# A nanobody against the acyl carrier protein of Leeia

The target is an acyl carrier protein from Leeia, possibly a single domain of it, and the binder is a nanobody (VHH).

Target sequence: MTDQTILDHIKQILSENFEIEPERVHAGANLFTEFDLDSIDAVELAIGLQKLTGRRIQPQDFKEVRTVGDVIAAVQQLLAA

Starting design: QVQLQESGGGLVQPGGSLRLSCAASGFTFSNYYMRWYRQAPGEEREFVAFISKRGSRTNYADSVKGRFTISRDNGKNTLYLQMNSLKPEDTAVYFCVAFRLLVPPSWGQGTQVTVSS

Residues are numbered sequentially along each chain, without an antibody numbering scheme. Every structure and outcome here is computed, and none has been measured.

The starting design sits on an acidic surface with an exposed hydrophobic patch. In CDR1, binder Y33 lies against target F18 and D41, while binder R35 reaches target E16, N17 and E19. Framework F47 and CDR2 residues F50 and N59 also meet target E19, and other CDR2 side chains engage the target's D36, D38 and D41. CDR3 rests on the helices bearing target I13, N17, F18, E44 and I47.

Each candidate is made from, and compared with, the baseline: the best design so far. Replacements are always in the binder.

## Contacts across the three CDRs

Can you say whether K53→N/N59→G/L101→H raises binding?

Prediction: It doesn't; it lowers it sharply, and no reliable pose emerges. In the baseline, binder K53 forms salt bridges with target D38 and D41, N59 hydrogen-bonds to target E19, and L101 nestles among target I13, N17, F18 and E44. A charge, a hydrogen-bonding group and an aliphatic side chain go together, so none can be singled out.

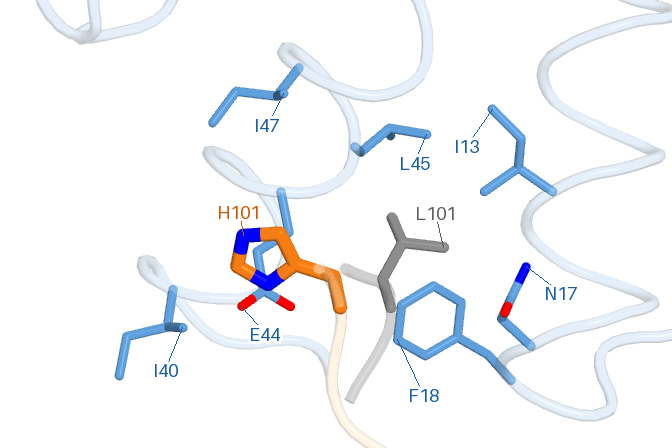
L101→H, laid onto the earlier design's pose, near target I13, N17, F18 and E44, with the old side chain gray, the new one orange and target residues blue. These views use one predicted model apiece and draw its polar contacts as dashes; the text follows the consensus of the predictions, so the two can differ.

What happens to affinity when Y33→K/R35→Y is introduced?

Prediction: Affinity falls steeply, and the binder's placement becomes uncertain. Binder Y33 packs against target F18 and hydrogen-bonds to D41. Binder R35 pairs with target E19 and hydrogen-bonds to the backbone of E16 and N17. Tyrosine cannot form that salt bridge, and lysine next door apparently does not compensate.

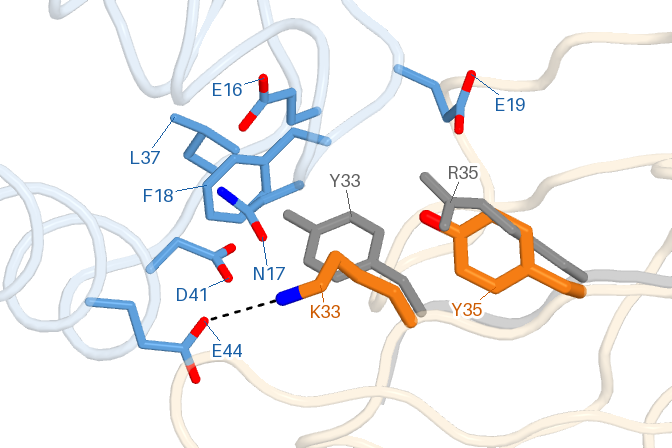
Y33→K/R35→Y with target E16, N17, F18, E19 and D41.

Is N31→W/F50→R/L102→R likely to make the binder stickier?

Prediction: No, likely far less sticky, with no dependable docking. Binder N31 only grazes target I40, but F50 covers target F18 and E19, and L102 leans on target E44 and I47. Even on an acidic target, arginine may be a poor exchange for nonpolar packing.

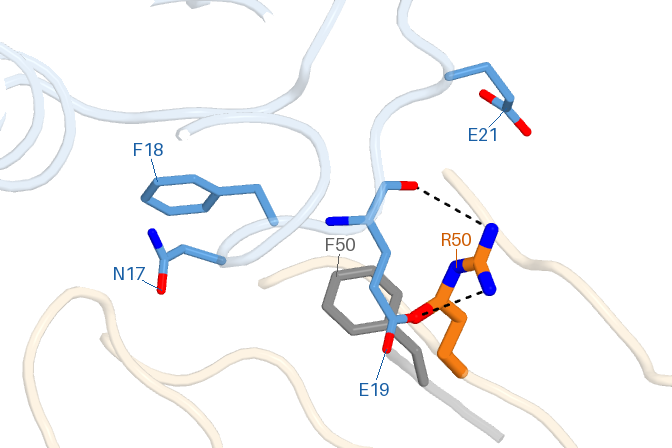
F50→R beside target N17, F18, E19 and E21.

Does S52→K/S56→A/L102→N make a better or a worse binder?

Prediction: A much worse binder, whose position cannot be settled. Both binder serines hydrogen-bond to target D36. Alanine cannot do so, lysine is far longer than serine, and asparagine at binder position 102 offers less nonpolar surface to target I47. Any of these could contribute.

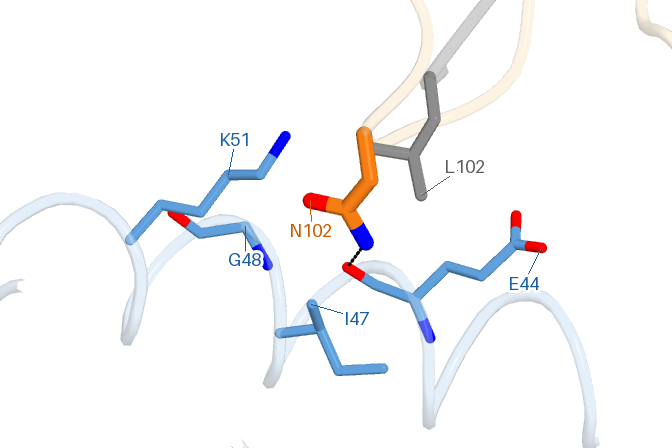
L102→N near target E44, I47, G48 and K51.

Judge the R100→I/L102→R variant: does binding drop?

Prediction: Yes, it drops heavily, leaving no trustworthy complex. In the baseline, binder R100 forms a salt bridge with target E44 while L102 packs against target E44 and I47. Exchanging the charged and aliphatic positions preserves net charge, which suggests that where the charge sits matters.

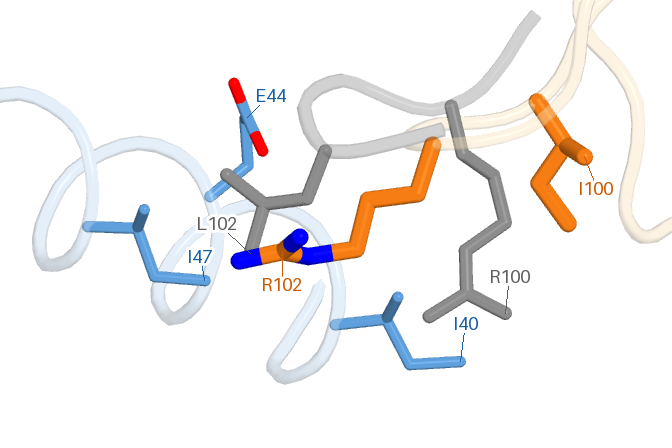
R100→I/L102→R with target I40, E44 and I47.

## The target's E19 loop and its surroundings

Can you say whether R35→H/F50→V raises binding?

Prediction: It doesn't; binding is far weaker, and the pose is unresolved. Binder R35 and F50 both converge on target E19. Histidine is shorter than arginine and mostly neutral, and valine covers less than phenylalanine, so both may fall short of that loop.

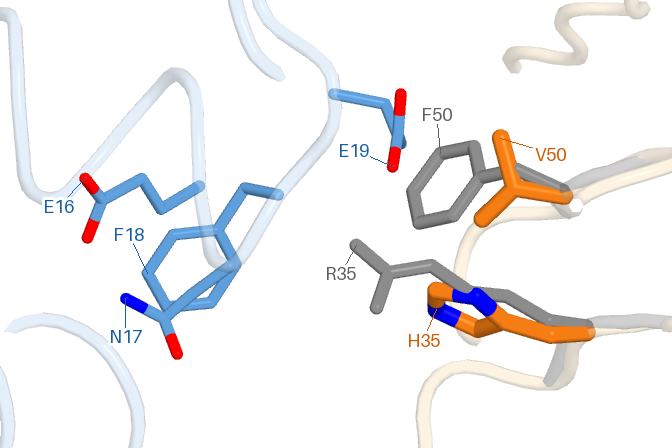
R35→H/F50→V, laid onto the earlier design's pose, with target E16, N17, F18 and E19.

What happens to affinity when Y33→V/K53→Q/R57→S is introduced?

Prediction: Affinity plunges, with no convincing arrangement of the chains. Binder R57 hydrogen-bonds to the backbone of target F18 and F35 and packs against I20, a reach serine probably lacks. The other replacements remove the groups through which binder Y33 and K53 bond to target D41.

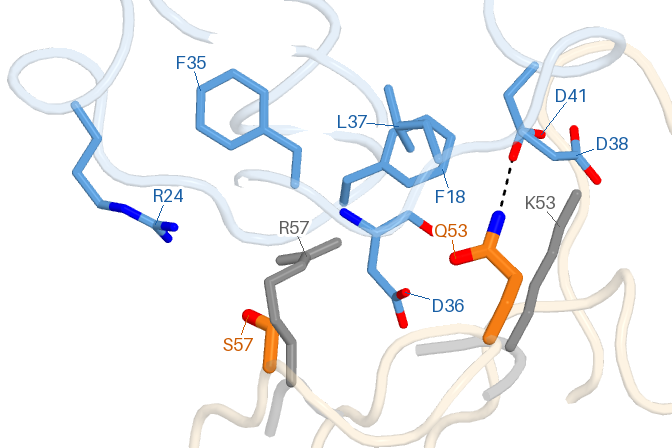
K53→Q/R57→S among target F18, R24, F35, D38 and D41.

Is R35→Y/R100→Y/L102→T likely to make the binder stickier?

Prediction: No, likely much less sticky, and the docking is unreliable. The binder gives up the arginines that pair with target E19 and E44, and threonine offers less bulk beside target I47. Lost charge complementarity is a plausible cause, though it is not isolated.

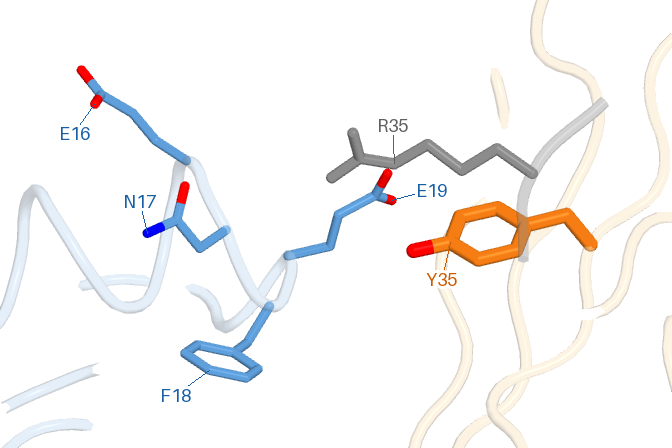
R35→Y facing target E16, N17, F18 and E19.

## Around the target's D36 and D41

Does N31→G/Y33→H make a better or a worse binder?

Prediction: Neither; it stays comparable, and the baseline is kept. Binder G31 loses a marginal contact with target I40. Binder H33 still packs against target F18 but drops tyrosine's contacts with D41. Elsewhere, binder N59 loses its hydrogen bond to target E19 and L101 its packing on target F18, while CDR2 gains contacts with target D36 and D38. The tyrosine therefore seems dispensable.

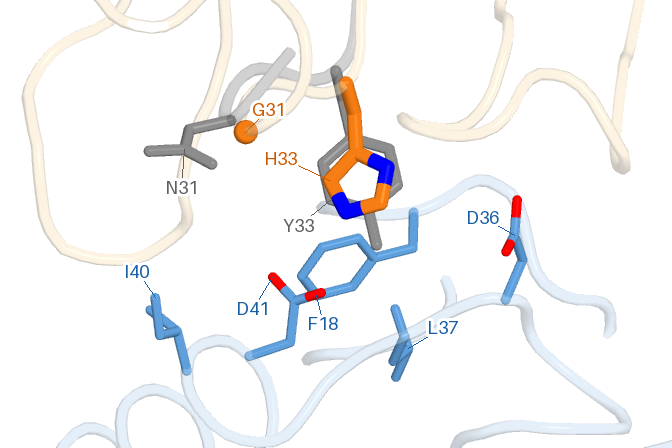
N31→G/Y33→H with target F18, I40 and D41.

Judge the S52→N/S56→R variant: does binding drop?

Prediction: No, it climbs, and this candidate becomes the baseline. Binder N52 keeps the hydrogen bond to target D36, while R56 turns serine's hydrogen bond into a salt bridge with the same aspartate. Adding charge attraction while retaining the neighboring bond is a likely explanation, though neither replacement is tried alone.

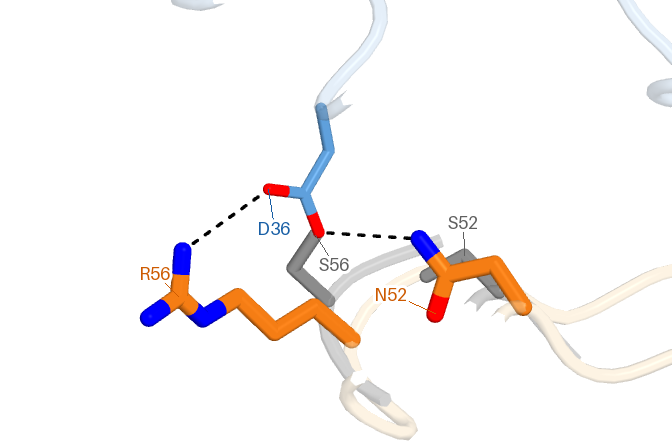
S52→N/S56→R at target D36.

## Along the target's E16 to E19 stretch

Can you say whether N31→D/F99→I/P105→R raises binding?

Prediction: It doesn't; it lowers it. Binder positions 31 and 99 merely brush target I40 and N17, respectively, both before and after. Binder R105 gains a hydrogen bond to the backbone of target E16, and R35 gains packing on target E19. These contacts do not explain the decline, although an added negative charge may be unwelcome near this acidic surface.

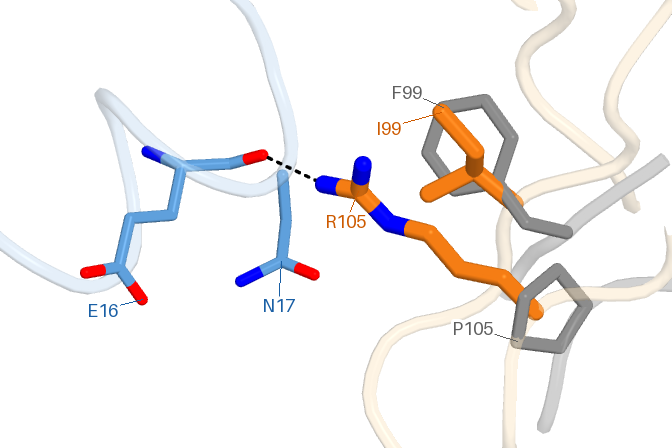
F99→I/P105→R beside target E16 and N17.

What happens to affinity when Y33→N/N59→R is introduced?

Prediction: Affinity rises, and both replacements enter the baseline. Binder N33 trades tyrosine's contacts with target F18 and D41 for a hydrogen bond to the backbone of target N17. Binder R59 replaces a hydrogen bond to target E19 with a salt bridge and packing, and R35 now packs there too. That glutamate plausibly suits a second arginine, but the credit belongs to the pair of replacements.

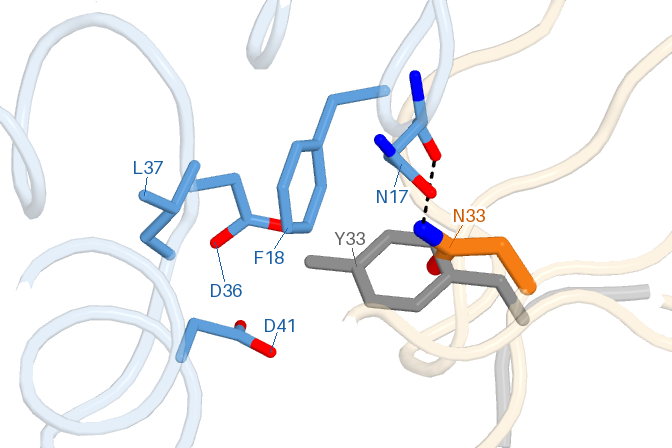
Y33→N near target N17, F18 and D41.

## The CDR2 arginines and the helical face

Is R54→S/P105→R likely to make the binder stickier?

Prediction: No, likely far less sticky, with no clear binding mode. In the current baseline, binder R54 forms a salt bridge with target D36 and hydrogen-bonds to the backbone of D36 and L37, whereas binder P105 has no lasting contact. Losing the arginine is thus the more obvious suspect.

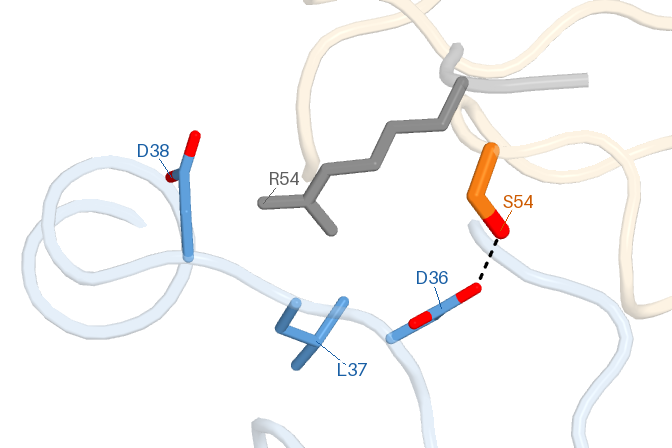
R54→S beside target D36, L37 and D38.

Does N33→D/R54→L make a better or a worse binder?

Prediction: A far worse binder. Binder D33 loses the backbone hydrogen bond to target N17 and only skims N17 and F18, as expected of a side chain that cannot donate one. Binder L54 scarcely reaches target D36. New contacts from binder R35 to target N17, and from R57 to target I20 and F35, apparently cannot offset these losses.

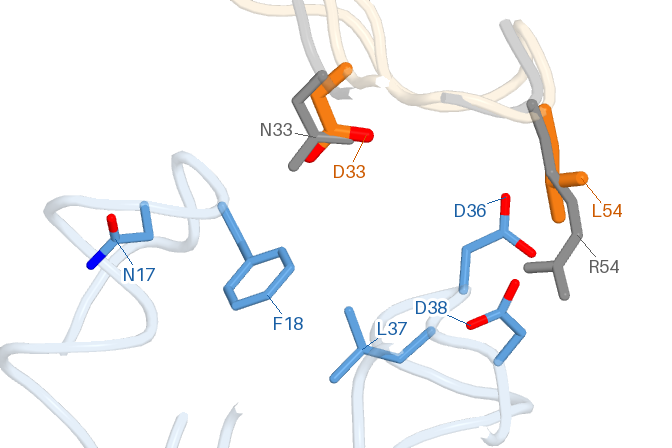
N33→D/R54→L with target N17, F18, D36 and L37.

Judge the R57→E/L101→W variant: does binding drop?

Prediction: Yes, it drops a long way. Binder E57 turns a like-charge encounter with target R24 into a salt bridge, but surrenders arginine's packing on target D36 and hydrogen bonds to the backbone of F18 and E19. Binder W101 reaches target G48 and the backbone of E44 but leaves F18 and L45, while binder R100 and L102 stop packing on target E44. The indole may be too bulky, and the new salt bridge does not rescue the candidate.

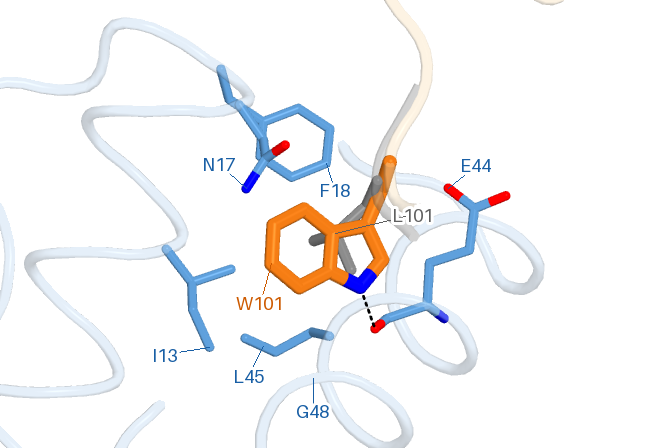
L101→W among target I13, N17, F18, E44, L45 and G48.

## The target's N17 and F18 and their flanks

Can you say whether R35→Y/K53→R raises binding?

Prediction: It doesn't; it lowers it greatly, and no credible pose remains. Arginine at binder position 53 preserves the charge that pairs with target D38 and D41, while tyrosine at 35 removes the charge facing target E19. Suspicion falls mainly on the latter, since every candidate that replaces binder R35 fares badly.

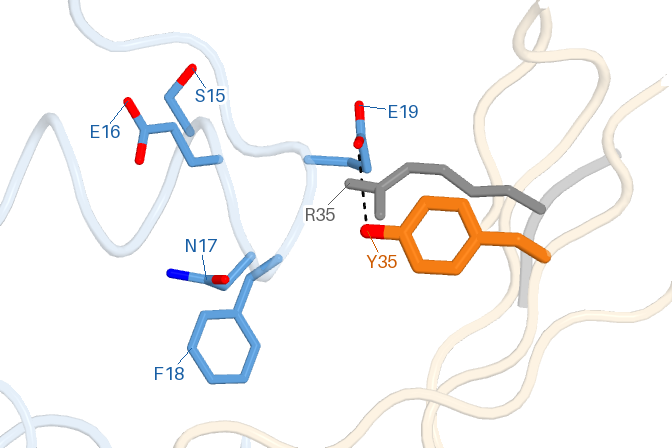
R35→Y with target S15, E16, N17, F18 and E19.

What happens to affinity when N33→K/F50→N/N52→S is introduced?

Prediction: Affinity falls sharply, and the complex is poorly defined. Serine at binder position 52 can bond to target D36, as the starting design shows. The likelier problems are the loss of binder F50's ring over target F18 and E19, and a long lysine where binder N33 meets the backbone of target N17.

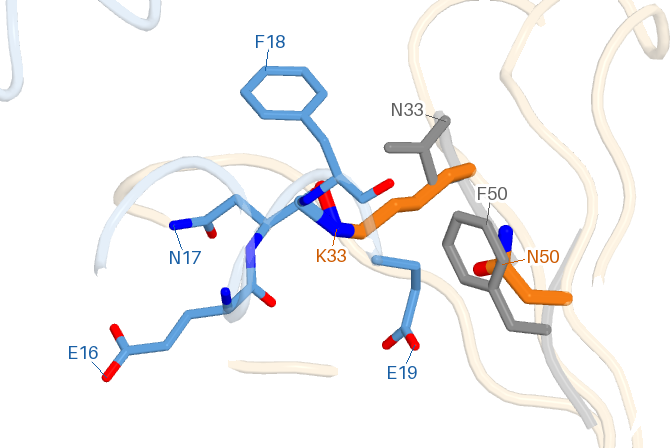
N33→K/F50→N near target E16, N17, F18 and E19.

Is F99→I/L101→I/P105→R likely to make the binder stickier?

Prediction: Yes, likely stickier, and this becomes the baseline. Binder positions 99 and 105 previously make no persistent contact; now I99 packs against target N17, and R105 hydrogen-bonds to N17 and the backbone of E16. Binder I101 keeps leucine's contacts with target I13, N17, F18, E44 and L45. The same replacements at 99 and 105 lose ground alongside N31→D on an earlier baseline, so any benefit seems to depend on context.

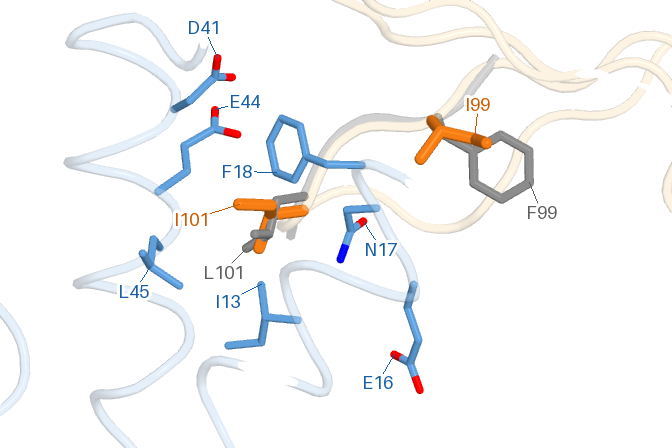
F99→I/L101→I with target I13, N17, F18, E44 and L45.

Does F50→G/N52→F/I101→Q make a better or a worse binder?

Prediction: A much worse binder, which cannot be placed with any certainty. Glycine strips away the binder's ring over target F18 and E19, phenylalanine cannot hydrogen-bond to target D36, and glutamine brings an amide to the patch of target I13, F18 and L45. All three look like chemical mismatches, so the baseline stands.

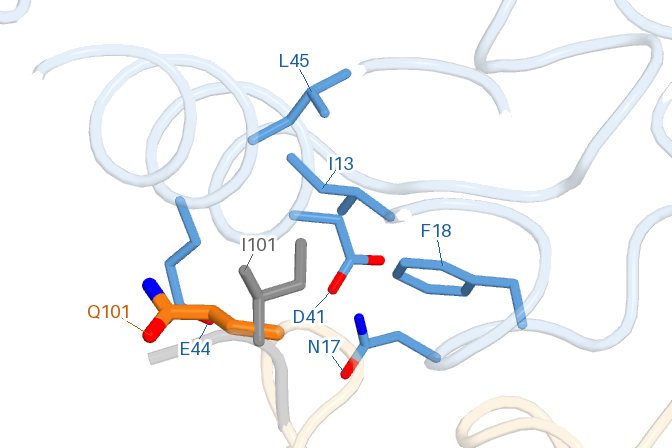
I101→Q, laid onto the earlier design's pose, among target I13, N17, F18, E44 and L45.

## What this target wants from a binder

The best design carries Y33→N/S52→N/S56→R/N59→R/F99→I/L101→I/P105→R. It is predicted to bind far better than the starting design, and its interface is modelled with confidence.

Final design: QVQLQESGGGLVQPGGSLRLSCAASGFTFSNYNMRWYRQAPGEEREFVAFINKRGRRTRYADSVKGRFTISRDNGKNTLYLQMNSLKPEDTAVYFCVAIRILVPRSWGQGTQVTVSS

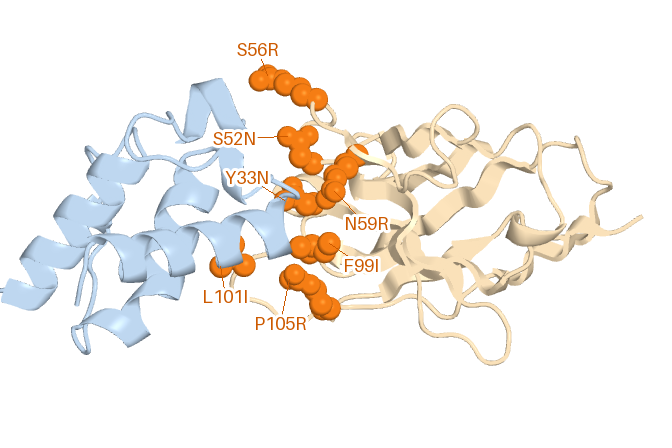
The whole final complex, with the target pale blue, the binder pale orange and side chains that differ from the start as orange spheres.

The predictions favor long, positive side chains aimed at particular target carboxylates: binder R35 and R59 at E19, R54 and R56 at D36, K53 at D38 and D41, and R100 at E44. Binder R57 appears useful for reaching the target's backbone, despite the nearby target R24.

Between these charges, the predictions favor nonpolar packing. Binder F50 covers target F18 and E19, with F47 alongside. A leucine-sized aliphatic residue at binder position 101 fits against target I13, F18 and L45, and binder L102 meets target I47. Compact, neutral hydrogen-bond donors suit binder positions 33 and 52, facing target N17 and D36. In the final setting, binder I99 and R105 extend the interface along target N17 and E16.

The predictions discourage removing the binder's positive interface residues, adding acidic ones, placing polar or charged side chains at 50, 101 or 102, and enlarging 101 to tryptophan. Because every candidate combines replacements, these preferences are inferred from patterns across candidates, and no single position's effect is established.